The surface this binder covers is mostly β-strand, with loops around its edges and a mix of nonpolar and charged side chains. It belongs to a DUF2948 family protein from Alphaproteobacteria.

Target sequence: MNDRQKLAALDLADLTVLSSLLQDATVLVGDMGYDAEAEQFMLVAARFITEDDHNRRRLMGVNIDGVKRARRYGIDLNRKEDVLSLLSVTFSGMSVDLTFSGDAMLTLETDQIRVFAADLDEGWVTGFQPSHNSD

The starting minibinder, 77 residues long: EEFEDIEASDNFAFALFFALSSSSSDADLFKLAFLLVRALLTGDPEMLEEFEEEFREAPPEIKERFFKALERVKRRR

The two are predicted to dock like this:
Amino acid sequence: MNDRQKLAALDLADLTVLSSLLQDATVLVGDMGYDAEAEQFMLVAARFITEDDHNRRRLMGVNIDGVKRARRYGIDLNRKEDVLSLLSVTFSGMSVDLTFSGDAMLTLETDQIRVFAADLDEGWVTGFQPSHNSD
Amino acid sequence: EEFEDIEASDNFAFALFFALSSSSSDADLFKLAFLLVRALLTGDPEMLEEFEEEFREAPPEIKERFFKALERVKRRR
């Protein structure tokens, strides 16, 4: 996609790229959901997009397929306003694991890597002409 | 402390999201699903307005898929 990132991670190499894209992204606990029947887990991450415009973030929706069981550590799902900082997305051969700061983790049990992600917000950099002449 | 199971979401908003996101390669439908889920979960009129603006600009085939998914979720309830 021209102005928006869209990624399908289907192997370890793809997942490494996705993990880098999502490094230090913030995730609101209330933006997480699991559908056991569909075997899908979803979240929204506010990811970093540029160093030149520090503190610039863009929302990215992430969907993980084939999740037969989802588990958490150090995350209270009733605290919907809690914000987590995502450190990495890895695959153990038995699960896709999301590691957050503060020793918080999600373990999404699956025997395959099928992670889909797409930017949801276009208004930060590419669709807006902030005036440098406004200095 | 130990790992704890995450129970399946039985919320209407999440059910709608999962019905709409069957093809994550369709970024417009995926975005619509997320915007609506956040509007429904928060009850925030500004988030609903953002969804409505995005929906209004969506291609007709995206609108049709949205309504088909909505009907499927309503039938499951």
């Amino acid at each position: 996609m021209n102005d928006r990132q869209k990624l399908a991670a289907l192997d370890l190499a793809d997942l490494t790229v996705l993990s880098s894209l999502l490094q230090d992204a913030t995730v609101l606990v209330g933006d997480m959901g699991y559908d056991a029947e569909a075997e899908q887990f979803m979240l929204v991450a506010a990811r970093f997009i540029t160093e030149d415009d520090h503190n610039r973030r863009r929302l990215m929706g992430v969907n993980i397929d084939g999740v037969k069981r989802a588990r958490r550590y150090g995350i209270d799902l009733n605290r919907k306003e809690d914000v987590l900082s995502l450190l990495s997305v890895t695959f153990s051969g038995m699960s896709v694991d999301l590691t957050f700061s503060g020793d918080a983790m999600l373990t999404l049990e699956t025997d395959q890597i099928r992670v889909f992600a797409a930017d949801l917000d276009e208004g930060w950099v590419t669709g807006f002409q902030p005036s440098h002449n406004s200095d | 402390e130990e790992f704890e199971d995450i129970e399946a979401s039985d919320n209407f908003a999440f059910a709608l999201f999962f019905a709409l996101s069957s093809s994550s390669s369709d970024a417009d439908l995926f975005k619509l699903a997320f915007l609506l889920v956040r509007a429904l979960l928060t009850g925030d009129p500004e988030m609903l307005e953002e969804f409505e603006e995005e929906f209004r600009e969506a291609p007709p085939e995206i609108k049709e898929r949205f309504f088909k998914a909505l009907e499927r979720v309503k039938r499951r309830r």

Nothing here was measured: every structure and outcome is a computational prediction. Each candidate is built from, and compared with, the baseline, meaning the best design so far.

## Candidate 1: A8N + S22K + E50R

These replacements change binder loop residues Ala8 and Ser22, and Glu50 in helix 3. The starting design has no reliable placement, so their original contacts are unknown. With all three in place, the binder is predicted to bind far better, and this becomes the baseline.

Asn8 and Arg50 hydrogen-bond to the target backbone at Ala36 and Leu120 respectively, while Lys22 grazes target Gln40. The bonds may help settle the pose, although Arg50 lies near the target's like-charged Arg4. No single replacement can take the credit.

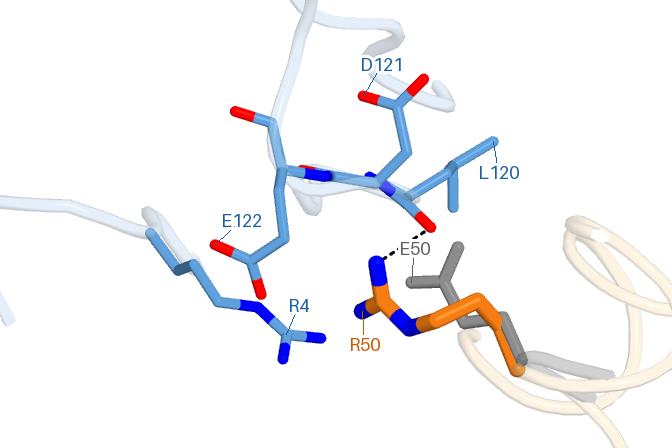
E50R near target Arg4, Leu120 and Asp121, with the old binder laid onto the new pose (old side chain gray, new orange, target blue). The close-ups each come from a single predicted structure, whose polar contacts are dashed; the text goes by what most predictions agree on, which may be fewer bonds.

## Candidate 2: E2P + E4I + L35T

In the binder's opening loop, Glu2 brushes target Tyr73 and Glu4 forms a salt bridge with target Arg72. Leu35, in helix 2, rests on target Leu120. The trio appears to make little difference to predicted binding, so the baseline stays.

Ile4 loses the salt bridge but keeps its backbone hydrogen bond to target Arg72, and Thr35 hardly reaches the target. At position 4, the backbone may matter more than the charge.

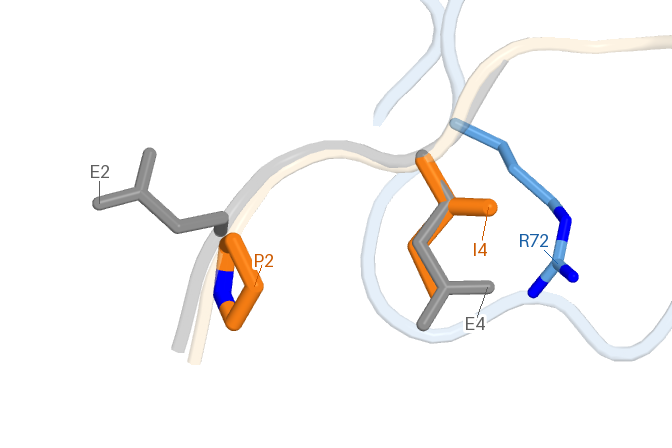
E4I and E2P beside target Arg72.

## Candidate 3: E2K + F17L + F30Y

Along with Glu2, two binder rings change: Phe17 in helix 1, against target Met42 and Asn63, and Phe30 in helix 2, against target Asn63 and Phe116 through Ala118. The modeled complex suggests looser binding, and the candidate is dropped.

Leu17 keeps only target Met42, while Tyr30 shifts to target Met42, Gly61 and Leu120. Binder Phe14 and Phe34 both lose target Met42, so the aromatic packing is probably disturbed as a whole.

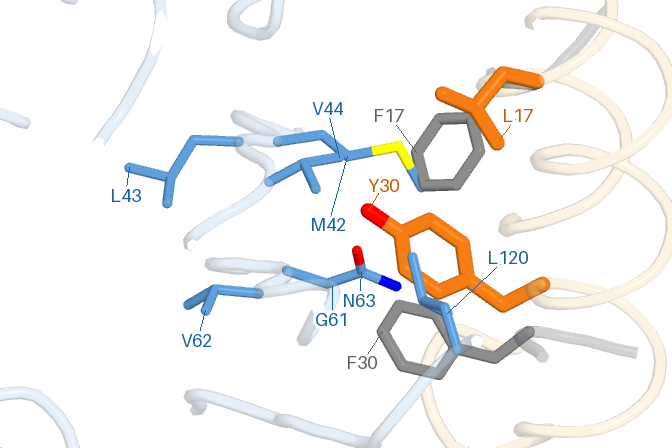
F30Y and F17L around target Met42, Gly61, Asn63 and Leu120.

## Candidate 4: K31L

Binder Lys31, in helix 2, holds its positive charge close to target Arg4. The predicted effect of leucine is a large improvement in binding, and it joins the baseline.

Leu31 packs against target Lys6 and Ala118, and binder Lys22 gains a salt bridge to target Glu37. Exchanging charge repulsion for nonpolar contact is the likely benefit, since even a lysine offers a hydrocarbon stem to lean on.

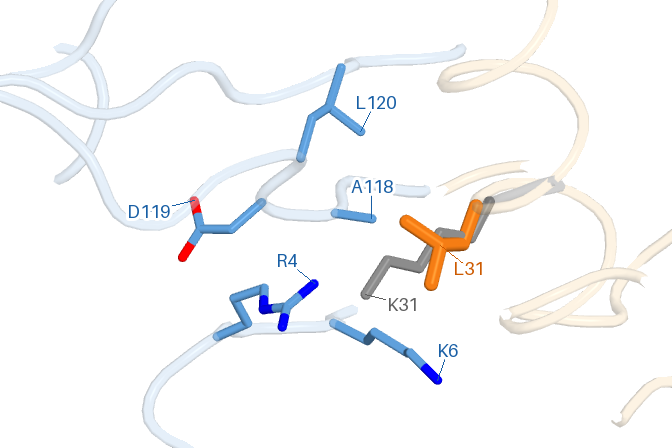
K31L among target Arg4, Lys6 and Ala118.

## Candidate 5: F3W + D5E + F14Q

In the binder's loop, Phe3 lies on target Arg71, Arg72, Tyr73, Met105 and Thr107, and Asp5 pairs with target Arg69. Phe14, in helix 1, covers target Asp31, Met32, Gly33 and Met42. What these replacements produce is far weaker predicted binding, and they are discarded.

Trp3 and Glu5 retain their partners, but Gln14 trades its packing for a hydrogen bond to the backbone of target Met32. That lost packing is the leading suspect.

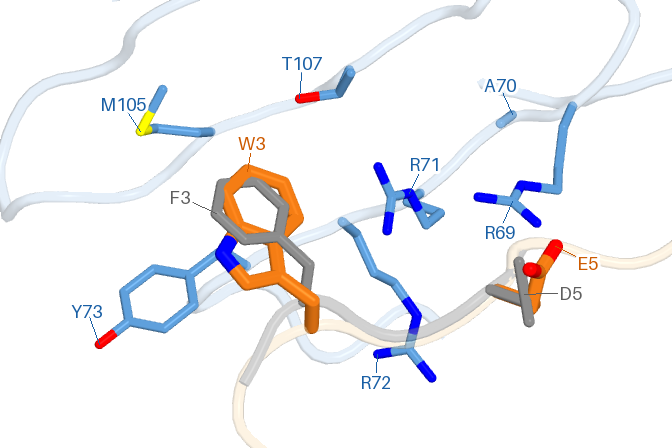
F3W and D5E along target Arg69 to Tyr73.

## Candidate 6: D5E + N8S + F14N

Binder Asp5 and Phe14 change again, now with Asn8, which contacts target Asp35 and Ala36. With these in place, the binder is expected to bind far worse, so the baseline holds.

No dependable pose emerges to supply new contacts. A small polar residue at position 14 could be responsible, but D5E is also shared with the previous candidate.

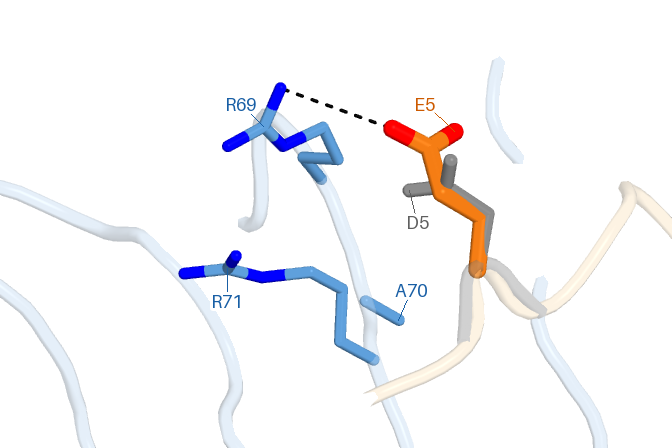
D5E near target Arg69, Ala70 and Arg71.

## Candidate 7: E2Q + F3Y + L41I

Binder Phe3 occupies the patch around target Tyr73, which Glu2 only skims. Leu41, in helix 2, grazes target Gly30 and Asp31. The combination appears detrimental to predicted binding and is set aside.

Gln2 and Ile41 remain peripheral. Tyr3 loses target Arg72, and binder Ile6 loses target Tyr34, which may reflect a less well-seated loop.

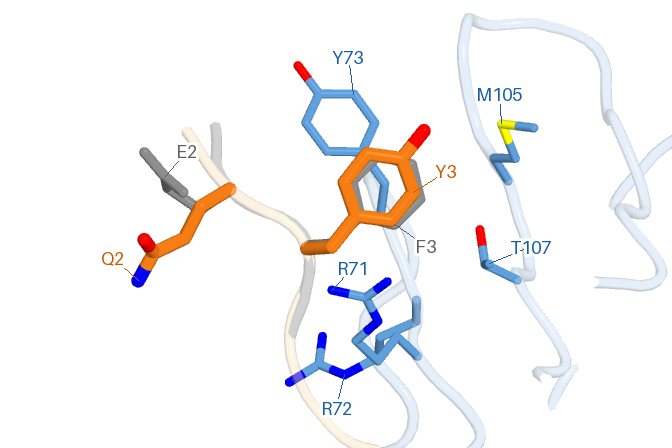
F3Y and E2Q by target Arg71, Arg72 and Tyr73.

## Candidate 8: S21T

Binder Ser21, in helix 1, hydrogen-bonds to target Gln40. The modeled complex suggests that threonine leaves binding about the same, and serine stays.

Thr21 makes the same bond, probably because both side chains offer a hydroxyl.

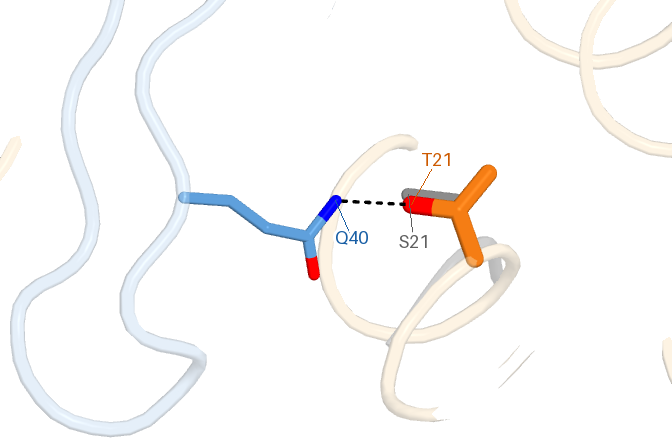
S21T next to target Gln40.

## Candidate 9: E1K + R38Q + L41F

Binder Arg38, in helix 2, forms a salt bridge with target Asp31 and leans on target Val44. Glu1 and Leu41 make only glancing contact. The computed effect is a large reduction in binding, and nothing is kept.

Lys1 gains packing and a salt bridge to target Asp103, Phe41 stays marginal, and Gln38 scarcely meets the old partners. Lost contact at position 38 may outweigh gains at the chain's tip.

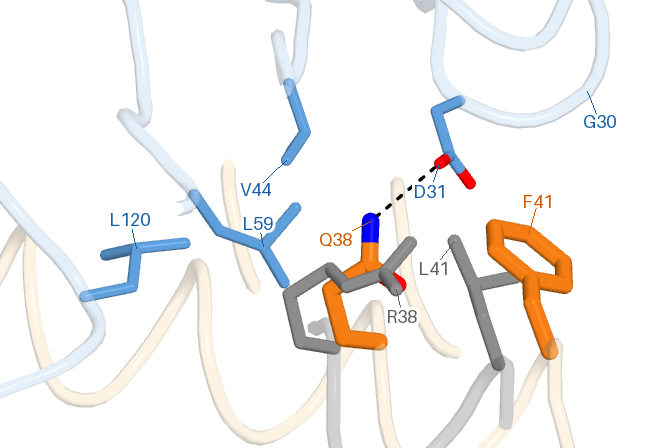
R38Q and L41F near target Gly30, Asp31 and Val44.

## Candidate 10: E4D + F14Y + F18M

Binder Glu4 pairs with target Arg72, while Phe14 and Phe18 in helix 1 share target Gly33 and Met42. What this set produces is far weaker predicted binding, leaving the baseline unchanged.

The binder cannot be placed with confidence. Glycine leaves a flat surface suited to a nonpolar ring, so adding a hydroxyl to one ring and removing the other may spoil the fit.

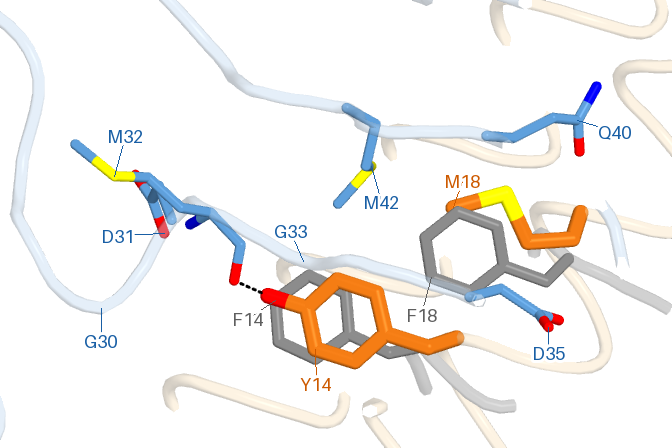
F18M and F14Y over target Met32, Gly33, Asp35 and Met42.

## Candidate 11: F3D

Binder Phe3 spans target Arg71 through Tyr73, Met105 and Thr107. With aspartate in its place, the binder is predicted to bind worse, so phenylalanine remains.

Asp3 forms a salt bridge with target Arg71 but abandons the rest of the patch. A charge pair seems a poor substitute for a broad ring here.

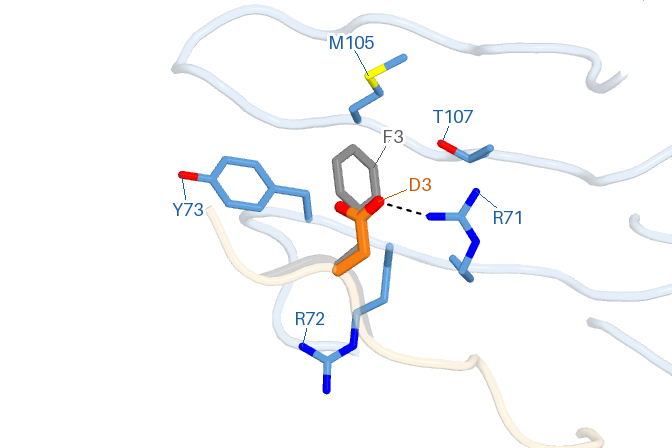
F3D beside target Arg71, Tyr73 and Met105.

## Candidate 12: E1D + S9P + F30L

Binder Glu1 brushes target Tyr73, loop residue Ser9 hydrogen-bonds to the backbone of target Tyr34, and Phe30 rests on target Asn63 and Phe116. The replacements appear harmful to modeled binding and are not adopted.

Asp1 and Leu30 keep the same partners, but Pro9 loses the hydrogen bonds. Proline has neither a backbone NH nor a hydroxyl, making it a plausible cause.

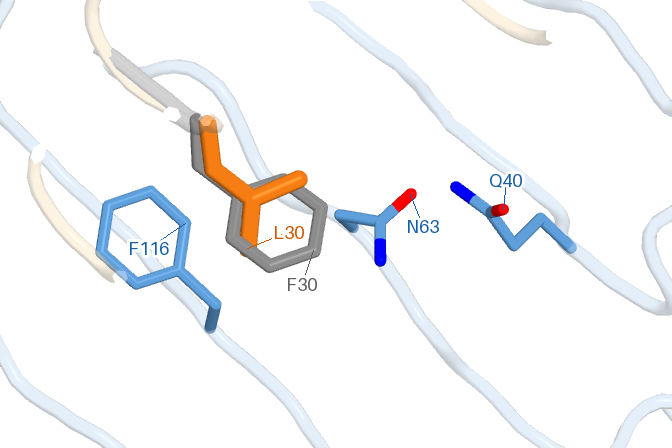
F30L near target Gln40, Asn63 and Phe116.

## Candidate 13: F34I

Binder Phe34, in helix 2, lies across target Met42, Gly61, Val62, Asn63 and Leu120. The modeled complex suggests that isoleucine loosens binding greatly, and it is rejected.

Ile34 touches target Val44, Gly61 and Leu120 but misses the others. A short, branched side chain probably cannot fill the space over the glycine as a flat ring does.

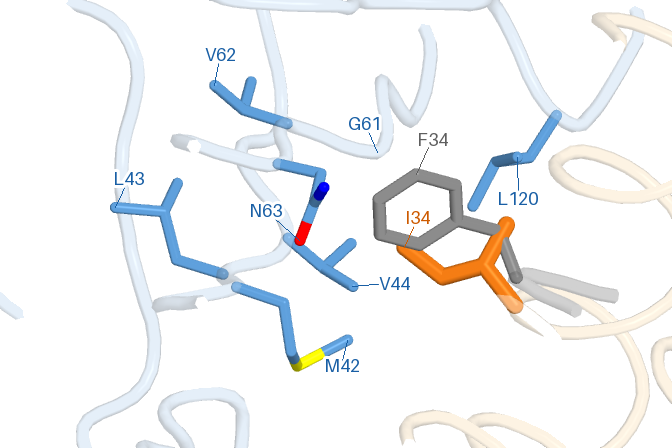
F34I over target Met42, Val44, Gly61 and Leu120.

## Candidate 14: E1Y + I6P + S9I

Binder Glu1 and Ser9 change together with Ile6, a loop residue that nestles among target Tyr34, Arg72 and Leu77 and bonds backbone to backbone with target Ala70. Predicted engagement is greatly reduced, so the baseline stands.

There is no trustworthy pose to inspect. The replacements at positions 6 and 9 may disrupt the hydrogen bonds that fasten the loop.

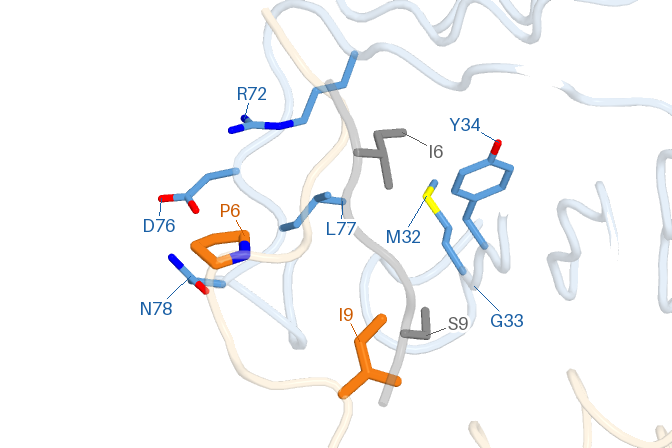
I6P and S9I laid onto the earlier design's pose, near target Tyr34, Arg72 and Leu77.

## Candidate 15: F3Y + S23N + L31I

Binder Phe3 covers the patch around target Tyr73, loop residue Ser23 grazes target Gln40, and Leu31 meets target Lys6 and Ala118. What the three produce is essentially unaltered predicted binding, and none is carried forward.

Ile31 preserves leucine's contacts, and Asn23 stays peripheral. Tyr3 again loses target Arg72, so that loss alone is unlikely to explain candidate 7.

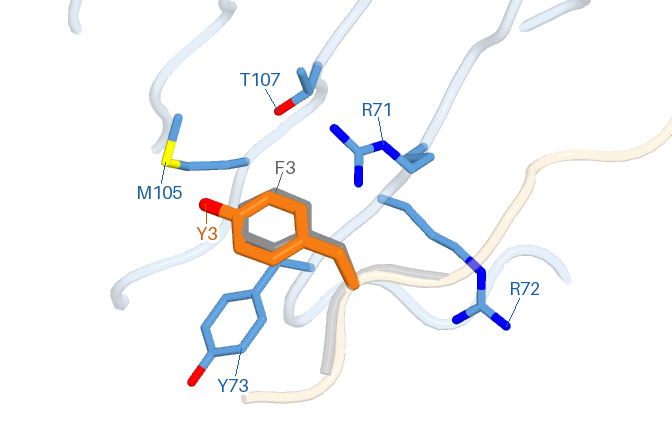
F3Y against target Arg71, Tyr73, Met105 and Thr107.

## Candidate 16: K74L

Binder Lys74, in helix 4, has no consistent contact with the target. Leucine appears detrimental to predicted binding, and lysine is retained.

Leu74 has no lasting target partner either. Although some packing shifts elsewhere, the contacts do not explain this result.

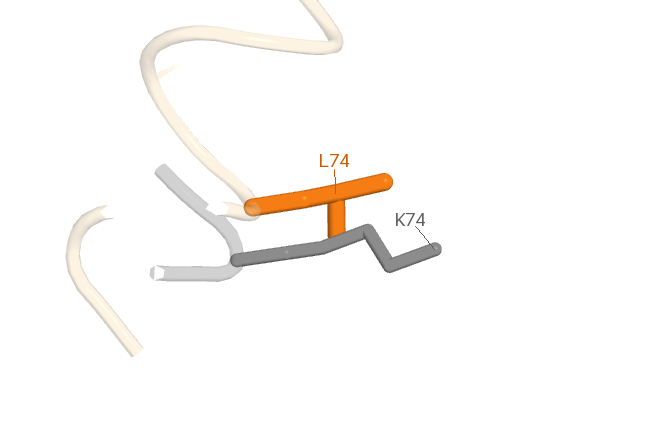
K74L, with no target residue close enough to draw.

## Candidate 17: F3W + S25E + R38Y

Binder Phe3 sits by target Tyr73, loop residue Ser25 touches target Phe116, and Arg38 engages target Asp31 and Val44. The modeled complex suggests tighter binding, and this becomes the baseline.

Trp3 covers the same patch, Glu25 adds a salt bridge to target Arg114, and Tyr38 packs against target Val44 and Leu59. The old salt bridge at position 38 seems dispensable when packing remains, though the individual contributions cannot be separated.

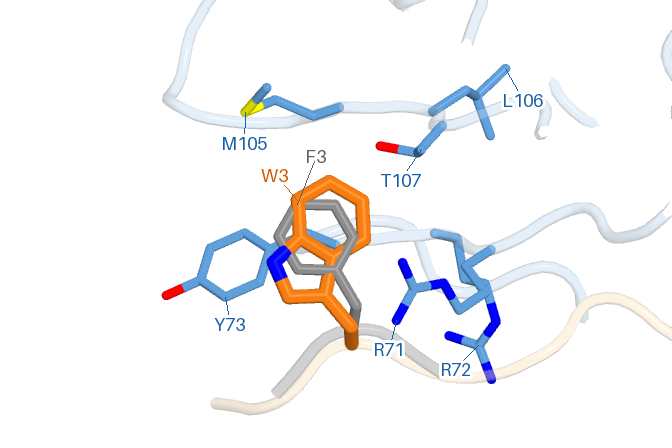
F3W on target Arg71, Arg72, Tyr73, Met105 and Thr107.

## What this target wants

The best design overall is candidate 17, predicted to bind far better than the start. It carries F3W + A8N + S22K + S25E + K31L + R38Y + E50R.

Final sequence: EEWEDIENSDNFAFALFFALSKSSEDADLFLLAFLLVYALLTGDPEMLERFEEEFREAPPEIKERFFKALERVKRRR

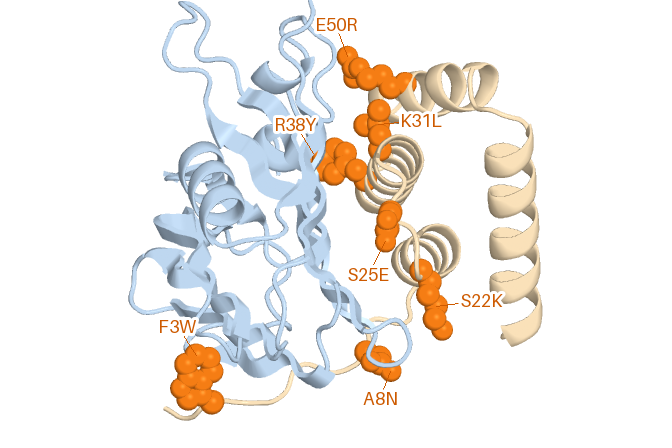
The final complex, with the target pale blue, the binder pale orange and side chains that differ from the start as orange spheres.

The predictions favor phenylalanines at binder positions 14, 17, 18, 30 and 34, covering the strands around target Gly33, Met42, Gly61 and Asn63. The evidence is most direct for Phe34, the only one replaced alone. Nearby, they favor leucine or isoleucine at 31 and a side chain at 38 large enough to pack against target Val44.

In the binder's opening loop, they favor an aromatic residue at 3, with Glu4, Ile6, Asn8 and Ser9 hydrogen-bonding to the target backbone. Binder Asp5, Lys22, Glu25 and Asp28 complement the charges of target Arg69, Glu37, Arg114 and Lys6 respectively.

The predictions argue against lysine at binder position 31, aspartate at 3 and isoleucine at 34. Less directly, because these came with other replacements, they also discourage added polarity at 14 and proline at 6 or 9.